The target is low molecular weight phosphotyrosine protein phosphatase 1 from Endopterygota, and the binder is a minibinder of 89 residues.

Target sequence: MVRKVLMICLGNICRSPIAEVVMVDTLEKANVKDVEVDSAAIGGWHVGNRADPRAISTLQKHGLKCTHIVRQIRKQDFSEFDYIFGMDEDNMSELRRLAPKGSKAELLMLGDFGLEKKNRIIEDPYYERGAEGFETAYQQCVVACAAFMKERLQK

Starting binder, the first reference: GEKSDEELVRELAELIAQIAEVEDEDERFRLQNQAGRLMVELMDRYIARLGYHPTRRETLKYFRELLKDAKREHPEAFNRLLRKIFGPQ

The predicted pose of the binder on its target:
Amino acid sequence: MVRKVLMICLGNICRSPIAEVVMVDTLEKANVKDVEVDSAAIGGWHVGNRADPRAISTLQKHGLKCTHIVRQIRKQDFSEFDYIFGMDEDNMSELRRLAPKGSKAELLMLGDFGLEKKNRIIEDPYYERGAEGFETAYQQCVVACAAFMKERLQK
Amino acid sequence: GEKSDEELVRELAELIAQIAEVEDEDERFRLQNQAGRLMVELMDRYIARLGYHPTRRETLKYFRELLKDAKREHPEAFNRLLRKIFGPQ
């Protein structure tokens, strides 16, 4: 039995690629098997591109590689994935709107796992001139992915 | 070959006009995604010329000037698209 996890943000270039790579790393370090992780965008305007260079650089500083190519979320994702994660409330609103009635996927906000209430939103760092927001998102993902794995994947 | 900025701006203006006329929400969404890809390409070129990532305010100002004719002709479609692609996400 393979559990499937999909990380979502608006553009799939900043937050959800970080979350995907961090989730994979978290599972590998804990030797948790039979979990597949992907990421996708709500909007289609970055499809075919790689993640933002600042996201890639942030992950590289932590010894992680990101080779993801942006894709847009599809209706089939809601029946194929067990867990679909948004990064903020706008993502959650769009996921609820897009999800077919009765679909299998649990729609969750990643920051609801392990993070303090004031830090539960993983903010969009795109318009920052530096990489500080990318590092913040990375650190939030590390905490949240570990908590999610412990609560839902390691029973 | 790569299209010039001027060619991309012309194509984008045509897409904005189509977005303004379309009634079907699925078709409008598809056209907005197409337009967004051109805006992202123009944005990437702008970043490359600047050598740094502009703020949201600088980005919006740039596109409002770049597409001033489309904005004048189809202000509602233009403003909605701009906020969708470069607004809070």
């Amino acid at each position: 039995m393979v559990r499937k996890v999909l990380m979502i943000c608006l553009g799939n270039i900043c937050r959800s690629p970080i979350a995907e790579v961090v989730m994979v790393d978290t599972l590998e370090k804990a030797n948790v098997k039979d979990v597949e992780v992907d990421s996708a965008a709500i909007g289609g305007w970055h499809v075919g591109n790689r993640a933002d260079p600042r996201a890639i650089s942030t992950l590289q500083k932590h010894g992680l590689k990101c080779t993801h190519i942006v894709r847009q979320i599809r209706k089939q994702d809601f029946s194929e994935f067990d867990y679909i994660f948004g990064m903020d409330e706008d993502n959650m609103s769009e996921l609820r709107r897009l999800a077919p009635k009765g679909s299998k996927a649990e729609l969750l906000m990643l920051g609801d796992f392990g993070l303090e209430k004031k830090n539960r939103i993983i903010e969009d760092p795109y318009y920052e001139r530096g990489a500080e927001g990318f590092e913040t998102a990375y650190q939030q993902c590390v905490v949240a992915c570990a908590a999610f794995m412990k609560e839902r994947l390691q029973k | 070959g790569e299209k010039s900025d001027e060619e991309l701006v012309r194509e984008l203006a045509e897409l904005i006009a189509q977005i303004a006329e379309v009634e079907d929400e699925d078709e409008r969404f598809r056209l907005q995604n197409q337009a967004g890809r051109l805006m992202v390409e123009l944005m990437d070129r702008y970043i490359a010329r600047l050598g740094y990532h502009p703020t949201r305010r600088e980005t919006l100002k740039y596109f409002r000037e770049l597409l001033k004719d489309a904005k004048r002709e189809h202000p509602e479609a233009f403003n909605r698209l701009l906020r969708k692609i470069f607004g809070p996400q």

Every structure and every binding effect described here was inferred by computation; none was observed in an experiment.

## Design 1: position 37

The first replacement was alanine in place of Arg37, in the binder's second helix. Arg37 lay against the target's Trp45 and Val47. The design was a poorer predicted binder, so the starting binder remained the reference. Ala37 kept only a faint contact with Trp45 and none with Val47. The likely reason is size: alanine is too short to cover the surface that the long arginine had covered.

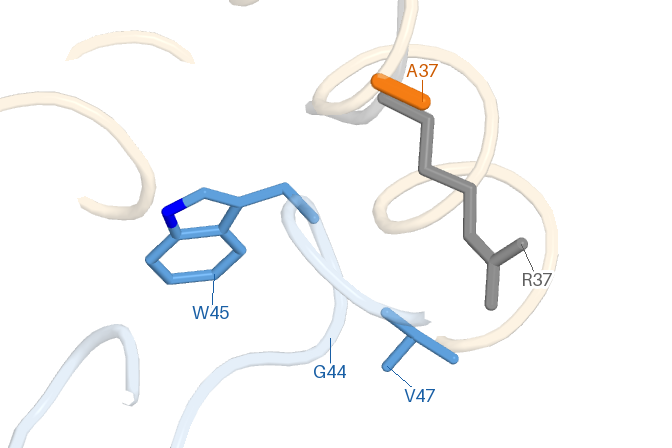
Alanine (orange) in place of the binder's Arg37 (gray), with the target's Gly44, Trp45 and Val47 in blue. In every panel, a dashed line is a polar contact in that particular model; only those that persist from model to model count as bonds in the text.

## Design 2: positions 33, 66 and 85

Three replacements came together: aspartate in place of Asn33, arginine in place of Leu66 and histidine in place of Ile85. Asn33, in helix 2, rested on the target's Gly44, and its side chain hydrogen-bonded to that residue's backbone. Leu66, in helix 3, had no steady contact with the target. Ile85, in helix 4, sat against the target's Trp45. The combination was predicted to impair binding severely, and the reference did not change. The model no longer placed the three new residues reliably, so the contacts cannot show which replacement did the damage.

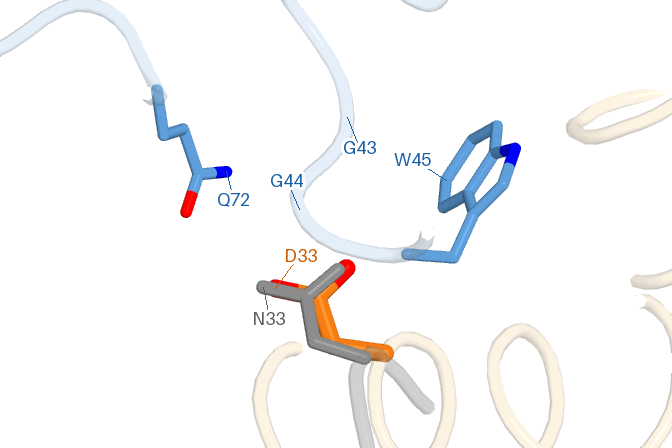
Aspartate in place of the binder's Asn33, with the target's Gly43, Gly44, Trp45 and Gln72.

## Design 3: position 85

Here histidine in place of Ile85 was tried alone, again at the helix 4 position facing the target's Trp45. It was expected to hurt binding badly even without the other two changes, and the reference stayed put. His85 had no trustworthy position in the model. Histidine is more polar than isoleucine, which probably makes it a weaker partner for the broad tryptophan ring. This replacement alone was enough for a large predicted loss, though that does not clear the other two.

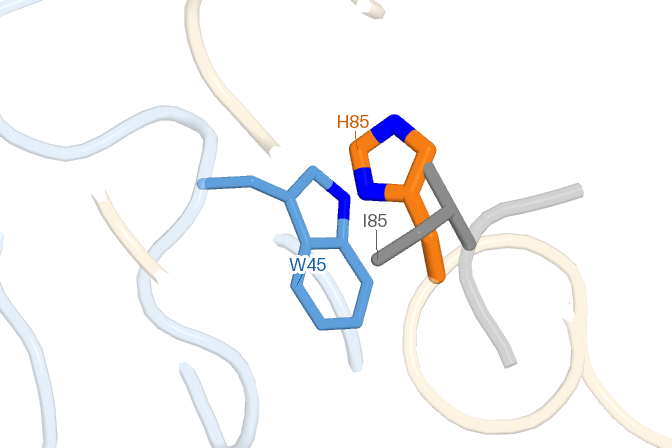
Histidine in place of the binder's Ile85, with the target's Trp45.

## Design 4: positions 44 and 84

This design had glutamine in place of Asp44, in helix 2, and arginine in place of Lys84, in helix 4. Asp44 made no steady contact, while Lys84 lay against the target's Trp45. The pair was a better predicted binder and became the new reference. Gln44 only grazed the target's Asn49, and Arg84 stayed on Trp45 as the lysine had. Such small changes in contact do not explain the gain, and it cannot be assigned to either replacement.

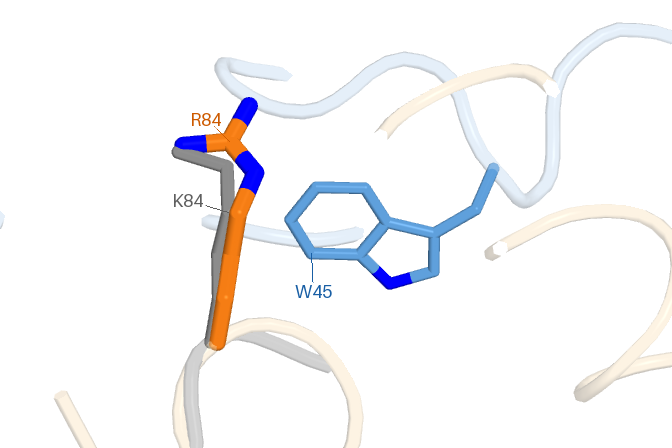
Arginine in place of the binder's Lys84, with the target's Trp45.

## Design 5: positions 85 and 89

Alanine in place of Ile85 was paired with phenylalanine in place of Gln89. Ile85 still sat on the target's Trp45; Gln89, in the loop at the binder's end, had no steady contact. Binding was predicted to be far poorer, and the reference was kept. Neither new residue could be placed with confidence. Alanine offers Trp45 much less greasy surface than isoleucine, which may have contributed, but the share due to Phe89 is unknown.

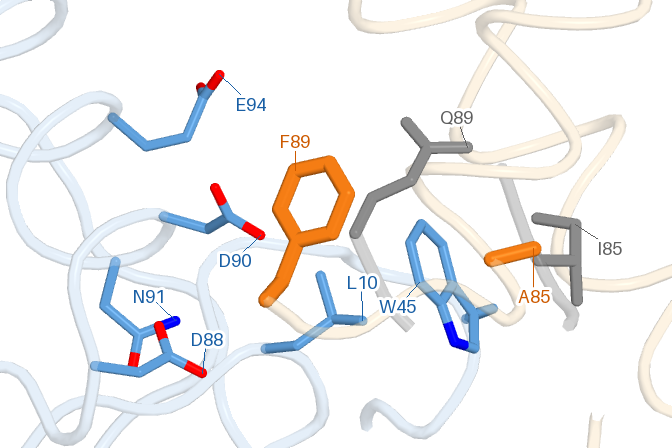
Phenylalanine in place of Gln89 and alanine in place of Ile85 in the binder, with the target's Leu10, Trp45, Asp88, Asp90, Asn91 and Glu94.

## Design 6: positions 37 and 40

Leucine went in place of both Arg37 and Val40, in helix 2. In the reference, Arg37 lay on the target's Trp45 and its side chain hydrogen-bonded to the backbone of Gly44. Val40 touched the target's Trp45 and His46. The double replacement was expected to hurt binding greatly, so the reference held. The model gave no dependable position for either leucine. One plausible factor is that leucine's side chain cannot form the hydrogen bond that Arg37 made, but the effect of changing Val40 was not separated.

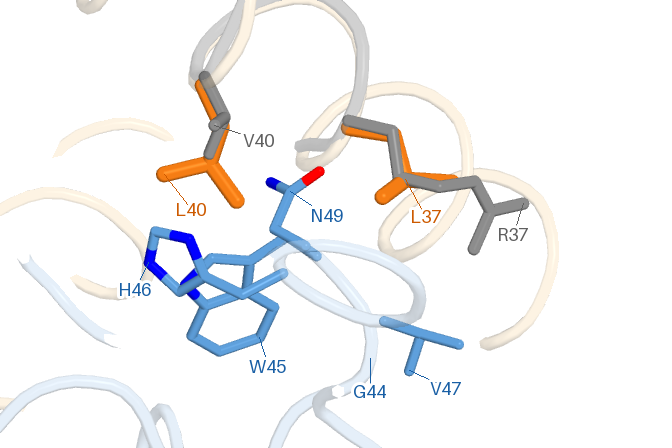
Leucine in place of the binder's Val40 and Arg37, laid onto the earlier design's pose, with the target's Gly44, Trp45, His46, Val47 and Asn49.

## Design 7: positions 56, 87 and 88

Tryptophan in place of Arg56, serine in place of Gly87 and valine in place of Pro88 were introduced together. Arg56, in helix 3, lay against the target's Tyr127. In the end loop, Gly87 lightly touched Tyr127 and Pro88 lightly touched the target's Asp90. This was a far poorer predicted binder, and the reference was unchanged. Trp56 still covered Tyr127, Ser87 brushed the target's Leu10, Asp124 and Tyr127, and Val88 lost its contact. These modest shifts do not account for so large a loss.

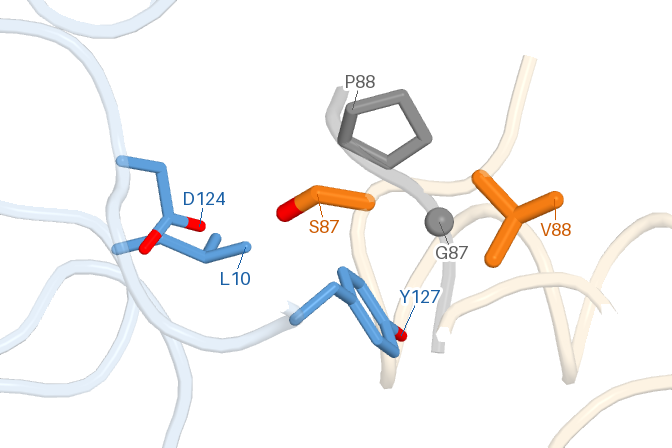
Serine in place of Gly87 and valine in place of Pro88 in the binder, with the target's Leu10, Asp124 and Tyr127.

## Design 8: positions 37, 52, 53 and 55

Four replacements were combined: lysine in place of Arg37, arginine in place of Tyr52, methionine in place of His53 and serine in place of Thr55. Arg37 had the Trp45 and Gly44 contacts already described. The other three are in the loop before helix 3. Tyr52 lay on the target's Arg129; His53 touched the target's Arg54, Tyr126 and Tyr127, with a side-chain hydrogen bond to the backbone of Tyr126; Thr55 lightly touched Tyr127 and Arg129.

The set was predicted to impair binding, and the reference stayed. Lys37 kept Trp45 but not the hydrogen bond, Met53 kept both tyrosines, and Ser55 kept only a light touch on Tyr127. Arg52 had no steady contact, and the binder's Glu58 lost its salt bridge with Arg129. Placing a positive arginine near the target's positive Arg129 may have been unfavorable, but four changes at once leave the cause open.

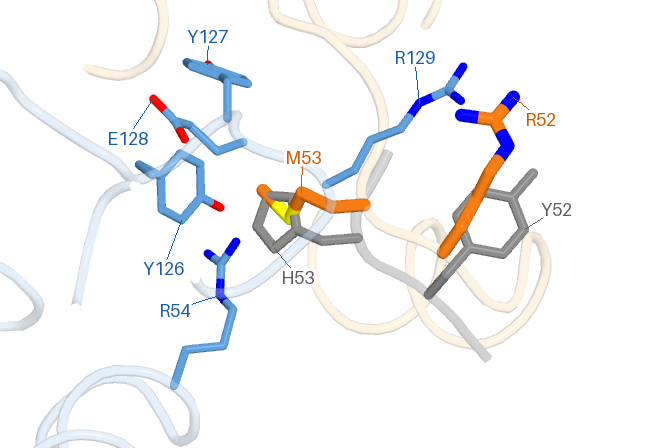
Methionine in place of His53 and arginine in place of Tyr52 in the binder, with the target's Arg54, Tyr126, Tyr127, Glu128 and Arg129.

## Design 9: position 86

The single replacement was tryptophan in place of Phe86, in helix 4. Phe86 lay against the target's Tyr127, and its backbone hydrogen-bonded to the same residue. The design was predicted to improve binding and became the reference. Trp86 kept the backbone hydrogen bond and touched Tyr126 as well as Tyr127. Its larger aromatic surface probably helped it reach both rings.

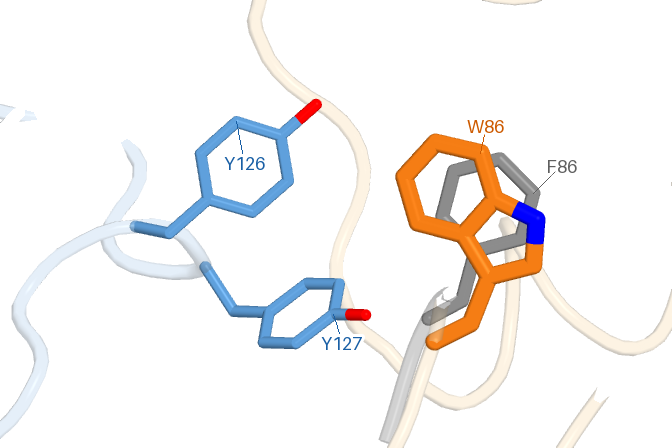
Tryptophan in place of the binder's Phe86, with the target's Tyr126 and Tyr127.

## Design 10: positions 21, 29 and 53

Lysine in place of Glu21, glutamate in place of Phe29 and methionine in place of His53 were made together. Glu21, in helix 1, had no steady contact. Phe29, in helix 2, lay on the target's Arg97. His53 touched the target's Arg54 and Tyr126 and hydrogen-bonded to Arg54. The trio was a better predicted binder and took over as the reference.

Lys21 still touched nothing steadily, while Glu29 hydrogen-bonded to the target's Gln72. Met53 lay on Tyr126, Tyr127 and Arg129, with a backbone hydrogen bond to Arg129. These gains came despite the loss of Glu58's salt bridge with Arg129 and of Trp86's contact with Tyr127. Methionine's apolar side chain plausibly suits the tyrosine rings, but the credit cannot be divided among the three.

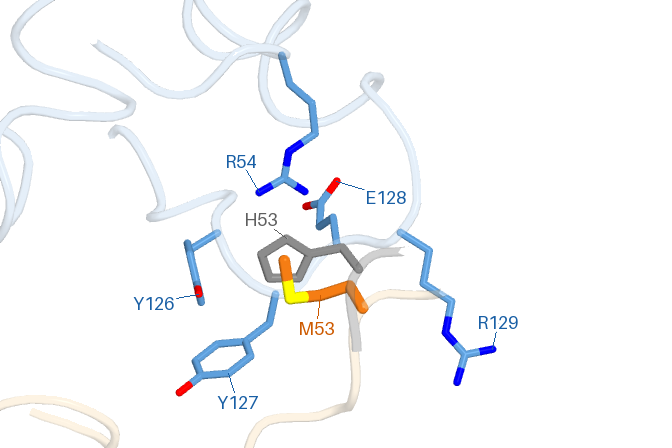
Methionine in place of the binder's His53, with the target's Arg54, Tyr126, Tyr127, Glu128 and Arg129.

## Design 11: positions 29 and 86

Asparagine in place of Glu29 was joined by isoleucine in place of Trp86. Glu29 hydrogen-bonded to the target's Gln72; Trp86 lay on Tyr126 and its backbone hydrogen-bonded to Tyr127. The pair was expected to hurt binding severely, leaving the reference as it was. Neither new side chain had a reliable position. Isoleucine has no aromatic ring to set against the tyrosines, a possible cause, though the asparagine was not tested apart from it.

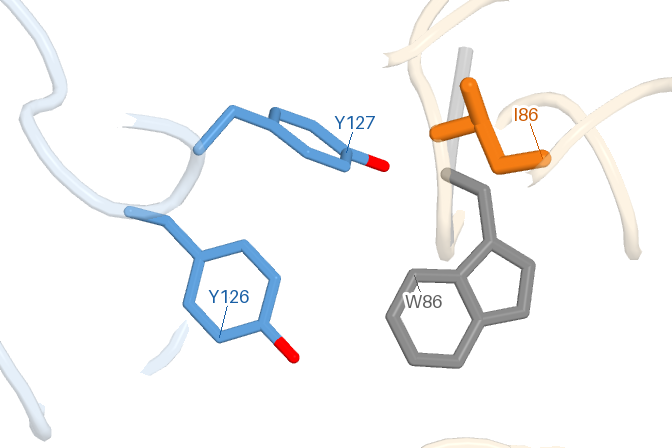
Isoleucine in place of the binder's Trp86, laid onto the earlier design's pose, with the target's Tyr126 and Tyr127.

## Design 12: position 56

Lysine was put in place of Arg56, the helix 3 residue lying on the target's Tyr127. Predicted binding was essentially unchanged, and the reference was retained. Lys56 covered Tyr127 as before, though the binder's Gln89 lost a contact with the target's Asp90. The likely reason for the small effect is similarity: both side chains are long and positively charged.

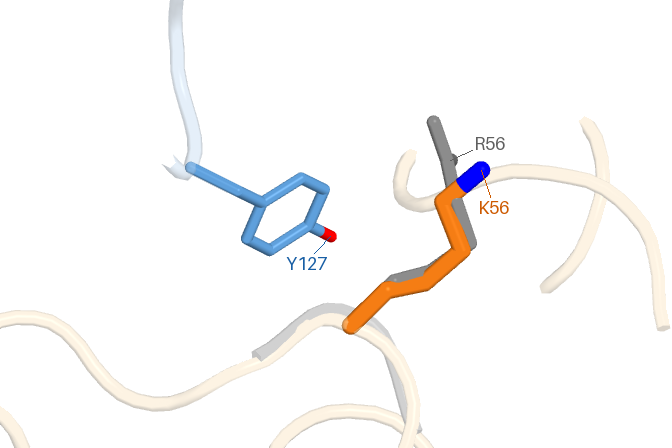
Lysine in place of the binder's Arg56, with the target's Tyr127.

## Design 13: positions 43, 56, 59 and 86

This design combined glutamate in place of Met43, lysine in place of Arg56, alanine in place of Thr59 and phenylalanine in place of Trp86. Met43, in helix 2, lightly touched the target's Tyr126 and Tyr127. Arg56 and Thr59, both in helix 3, lay on Tyr127. Trp86 had its contact with Tyr126 and its backbone hydrogen bond to Tyr127.

Together they were predicted to improve binding, and the design became the reference. Glu43 hydrogen-bonded to both tyrosines, while Lys56, Ala59 and Phe86 all lay on Tyr127. Elsewhere, Gln44 gained a hydrogen bond to Tyr126, and Arg84's side chain gained one to the backbone of the target's Ile42. Glutamate's polar side chain can hydrogen-bond to tyrosines in a way methionine's is poorly suited to, which may be part of the gain. Still, only the lysine had been tested alone, with little effect.

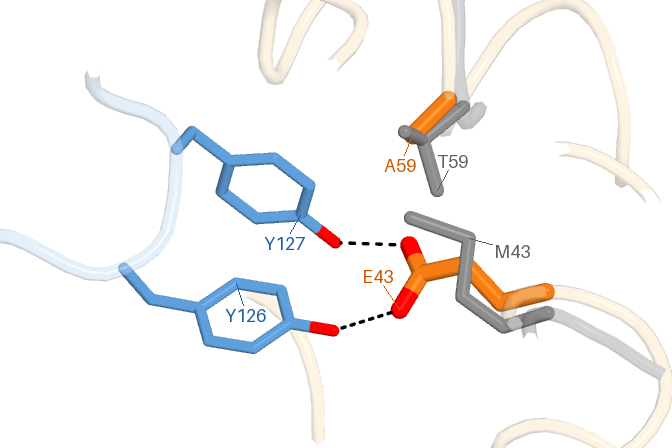
Glutamate in place of Met43 and alanine in place of Thr59 in the binder, with the target's Tyr126 and Tyr127.

## Design 14: positions 12, 37 and 61

Threonine in place of Leu12, lysine in place of Arg37 and alanine in place of Lys61 were tried together. Leu12, in helix 1, and Lys61, in helix 3, had no steady contact; Arg37 lay on the target's Trp45. The design was predicted to bind about as well as the reference, which was not replaced. Lys37 stayed on Trp45, and the other two positions remained without steady contact. Lysine probably serves here because it keeps arginine's length and positive charge.

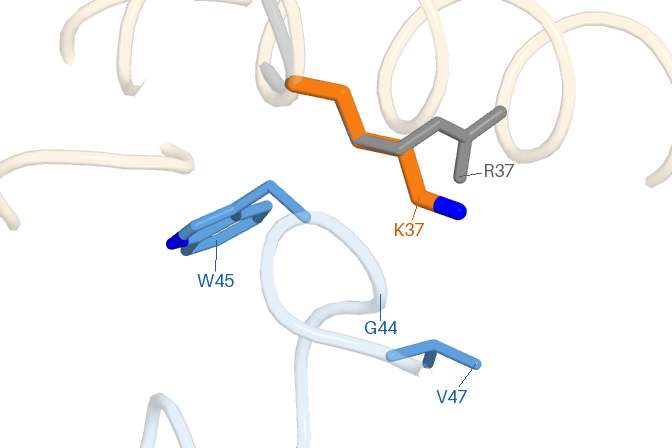
Lysine in place of the binder's Arg37, with the target's Gly44, Trp45 and Val47.

## Design 15: position 29

Lysine was placed in place of Glu29, the helix 2 residue hydrogen-bonded to the target's Gln72. It was a poorer predicted binder, and the reference stood. Lys29 merely skimmed the target's Leu98, and Arg84 lost its hydrogen bond to the backbone of Ile42. Losing the Gln72 hydrogen bond is the simplest explanation.

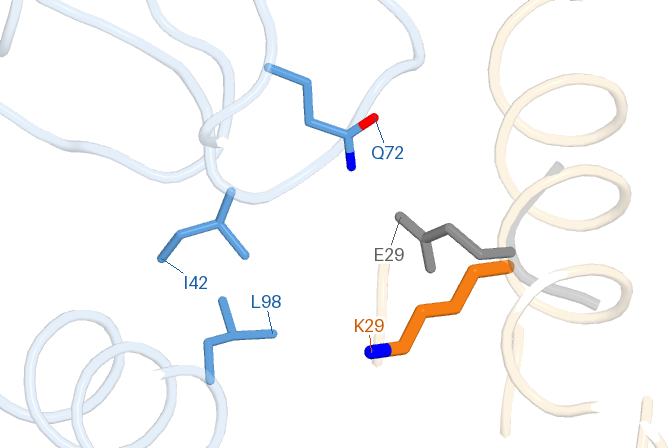
Lysine in place of the binder's Glu29, with the target's Ile42, Gln72 and Leu98.

## Design 16: position 36

Valine took the place of Gly36, a helix 2 residue lightly touching the target's Trp45. Binding was predicted to suffer greatly, and the reference was kept. Val36 had no dependable position in the model. Glycine has no side chain, so valine's added bulk may have crowded the space beside Trp45.

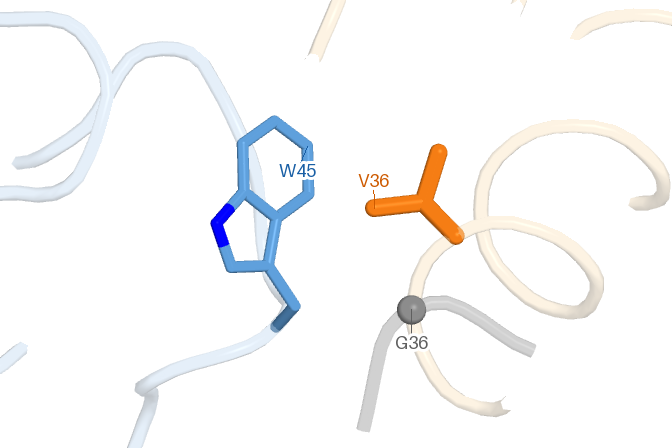
Valine in place of the binder's Gly36, with the target's Trp45.

## Design 17: positions 36, 84 and 85

Methionine in place of Gly36, glycine in place of Arg84 and leucine in place of Ile85 were combined. Gly36 lightly touched the target's Trp45, and Ile85 lay on it. Arg84 also lay on Trp45 and hydrogen-bonded to the backbone of Ile42, although it sat near the like-charged Arg97 of the target. The design was a far poorer predicted binder, and the reference remained in place.

Met36 and Leu85 both lay on Trp45, but Gly84 only skimmed Trp45 and Leu10. Asn33 lost a hydrogen bond to Gln72, and Glu43 lost the one to Tyr126. Glycine has no side chain to replace arginine's hydrogen bond, a likely contributor, but the three effects were not separated.

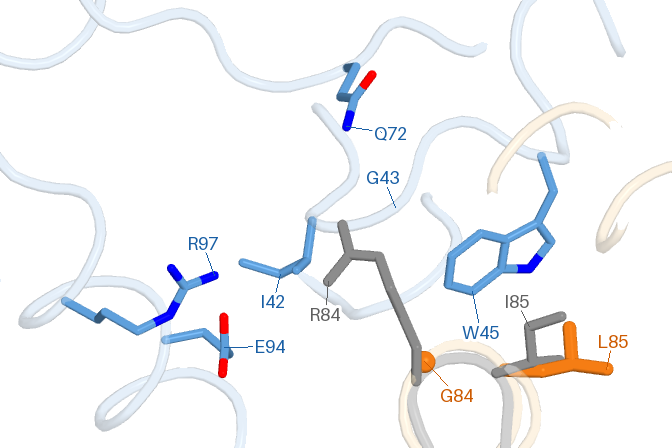
Glycine in place of Arg84 and leucine in place of Ile85 in the binder, with the target's Ile42, Gly43, Trp45, Gln72, Glu94 and Arg97.

## The final design

The best predicted binder was Design 13, expected to bind far better than the starting binder.

Final binder sequence: GEKSDEELVRELAELIAQIAKVEDEDERERLQNQAGRLMVELEQRYIARLGYMPTKREALKYFRELLKDAKREHPEAFNRLLRRIFGPQ

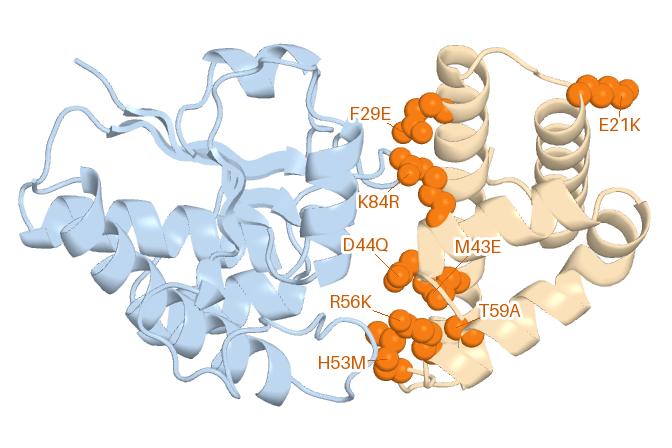
The whole final complex, with the target in pale blue, the binder in pale orange, and the side chains that differ from the start as orange spheres.

## What this target wants from a binder

The predictions favor a binder that covers two aromatic areas of the target. The first is Trp45, with its neighbors Gly44 and His46. Ile85 looks hardest to change there: histidine alone was predicted to be very harmful, and alanine and leucine appeared only in combinations that fared badly. Position 37 favors a long, positive side chain; arginine or lysine can serve, while alanine was predicted to be worse. Position 36 is best left as glycine. Asn33 and Val40 make useful modelled contacts, but neither was tested alone. Arginine at 84 can touch Trp45 and hydrogen-bond to the backbone of Ile42.

The second area is Tyr126 and Tyr127. An aromatic residue suits position 86: tryptophan was predicted to help on its own, and phenylalanine worked within the final combination. Methionine at 53, glutamate at 43 and alanine at 59 fit there too, though each was tested only alongside other changes. At 56, lysine and arginine appear interchangeable.

Between these areas and beyond them, charge and polarity matter. Glutamate at 29 is favored for its hydrogen bond to Gln72, and lysine there was predicted to be worse. Tyr52 covers Arg129, so a positive residue at 52 is a doubtful choice. Above all, the predictions advise against shrinking or polarizing the side chain at 85, and against adding bulk at 36.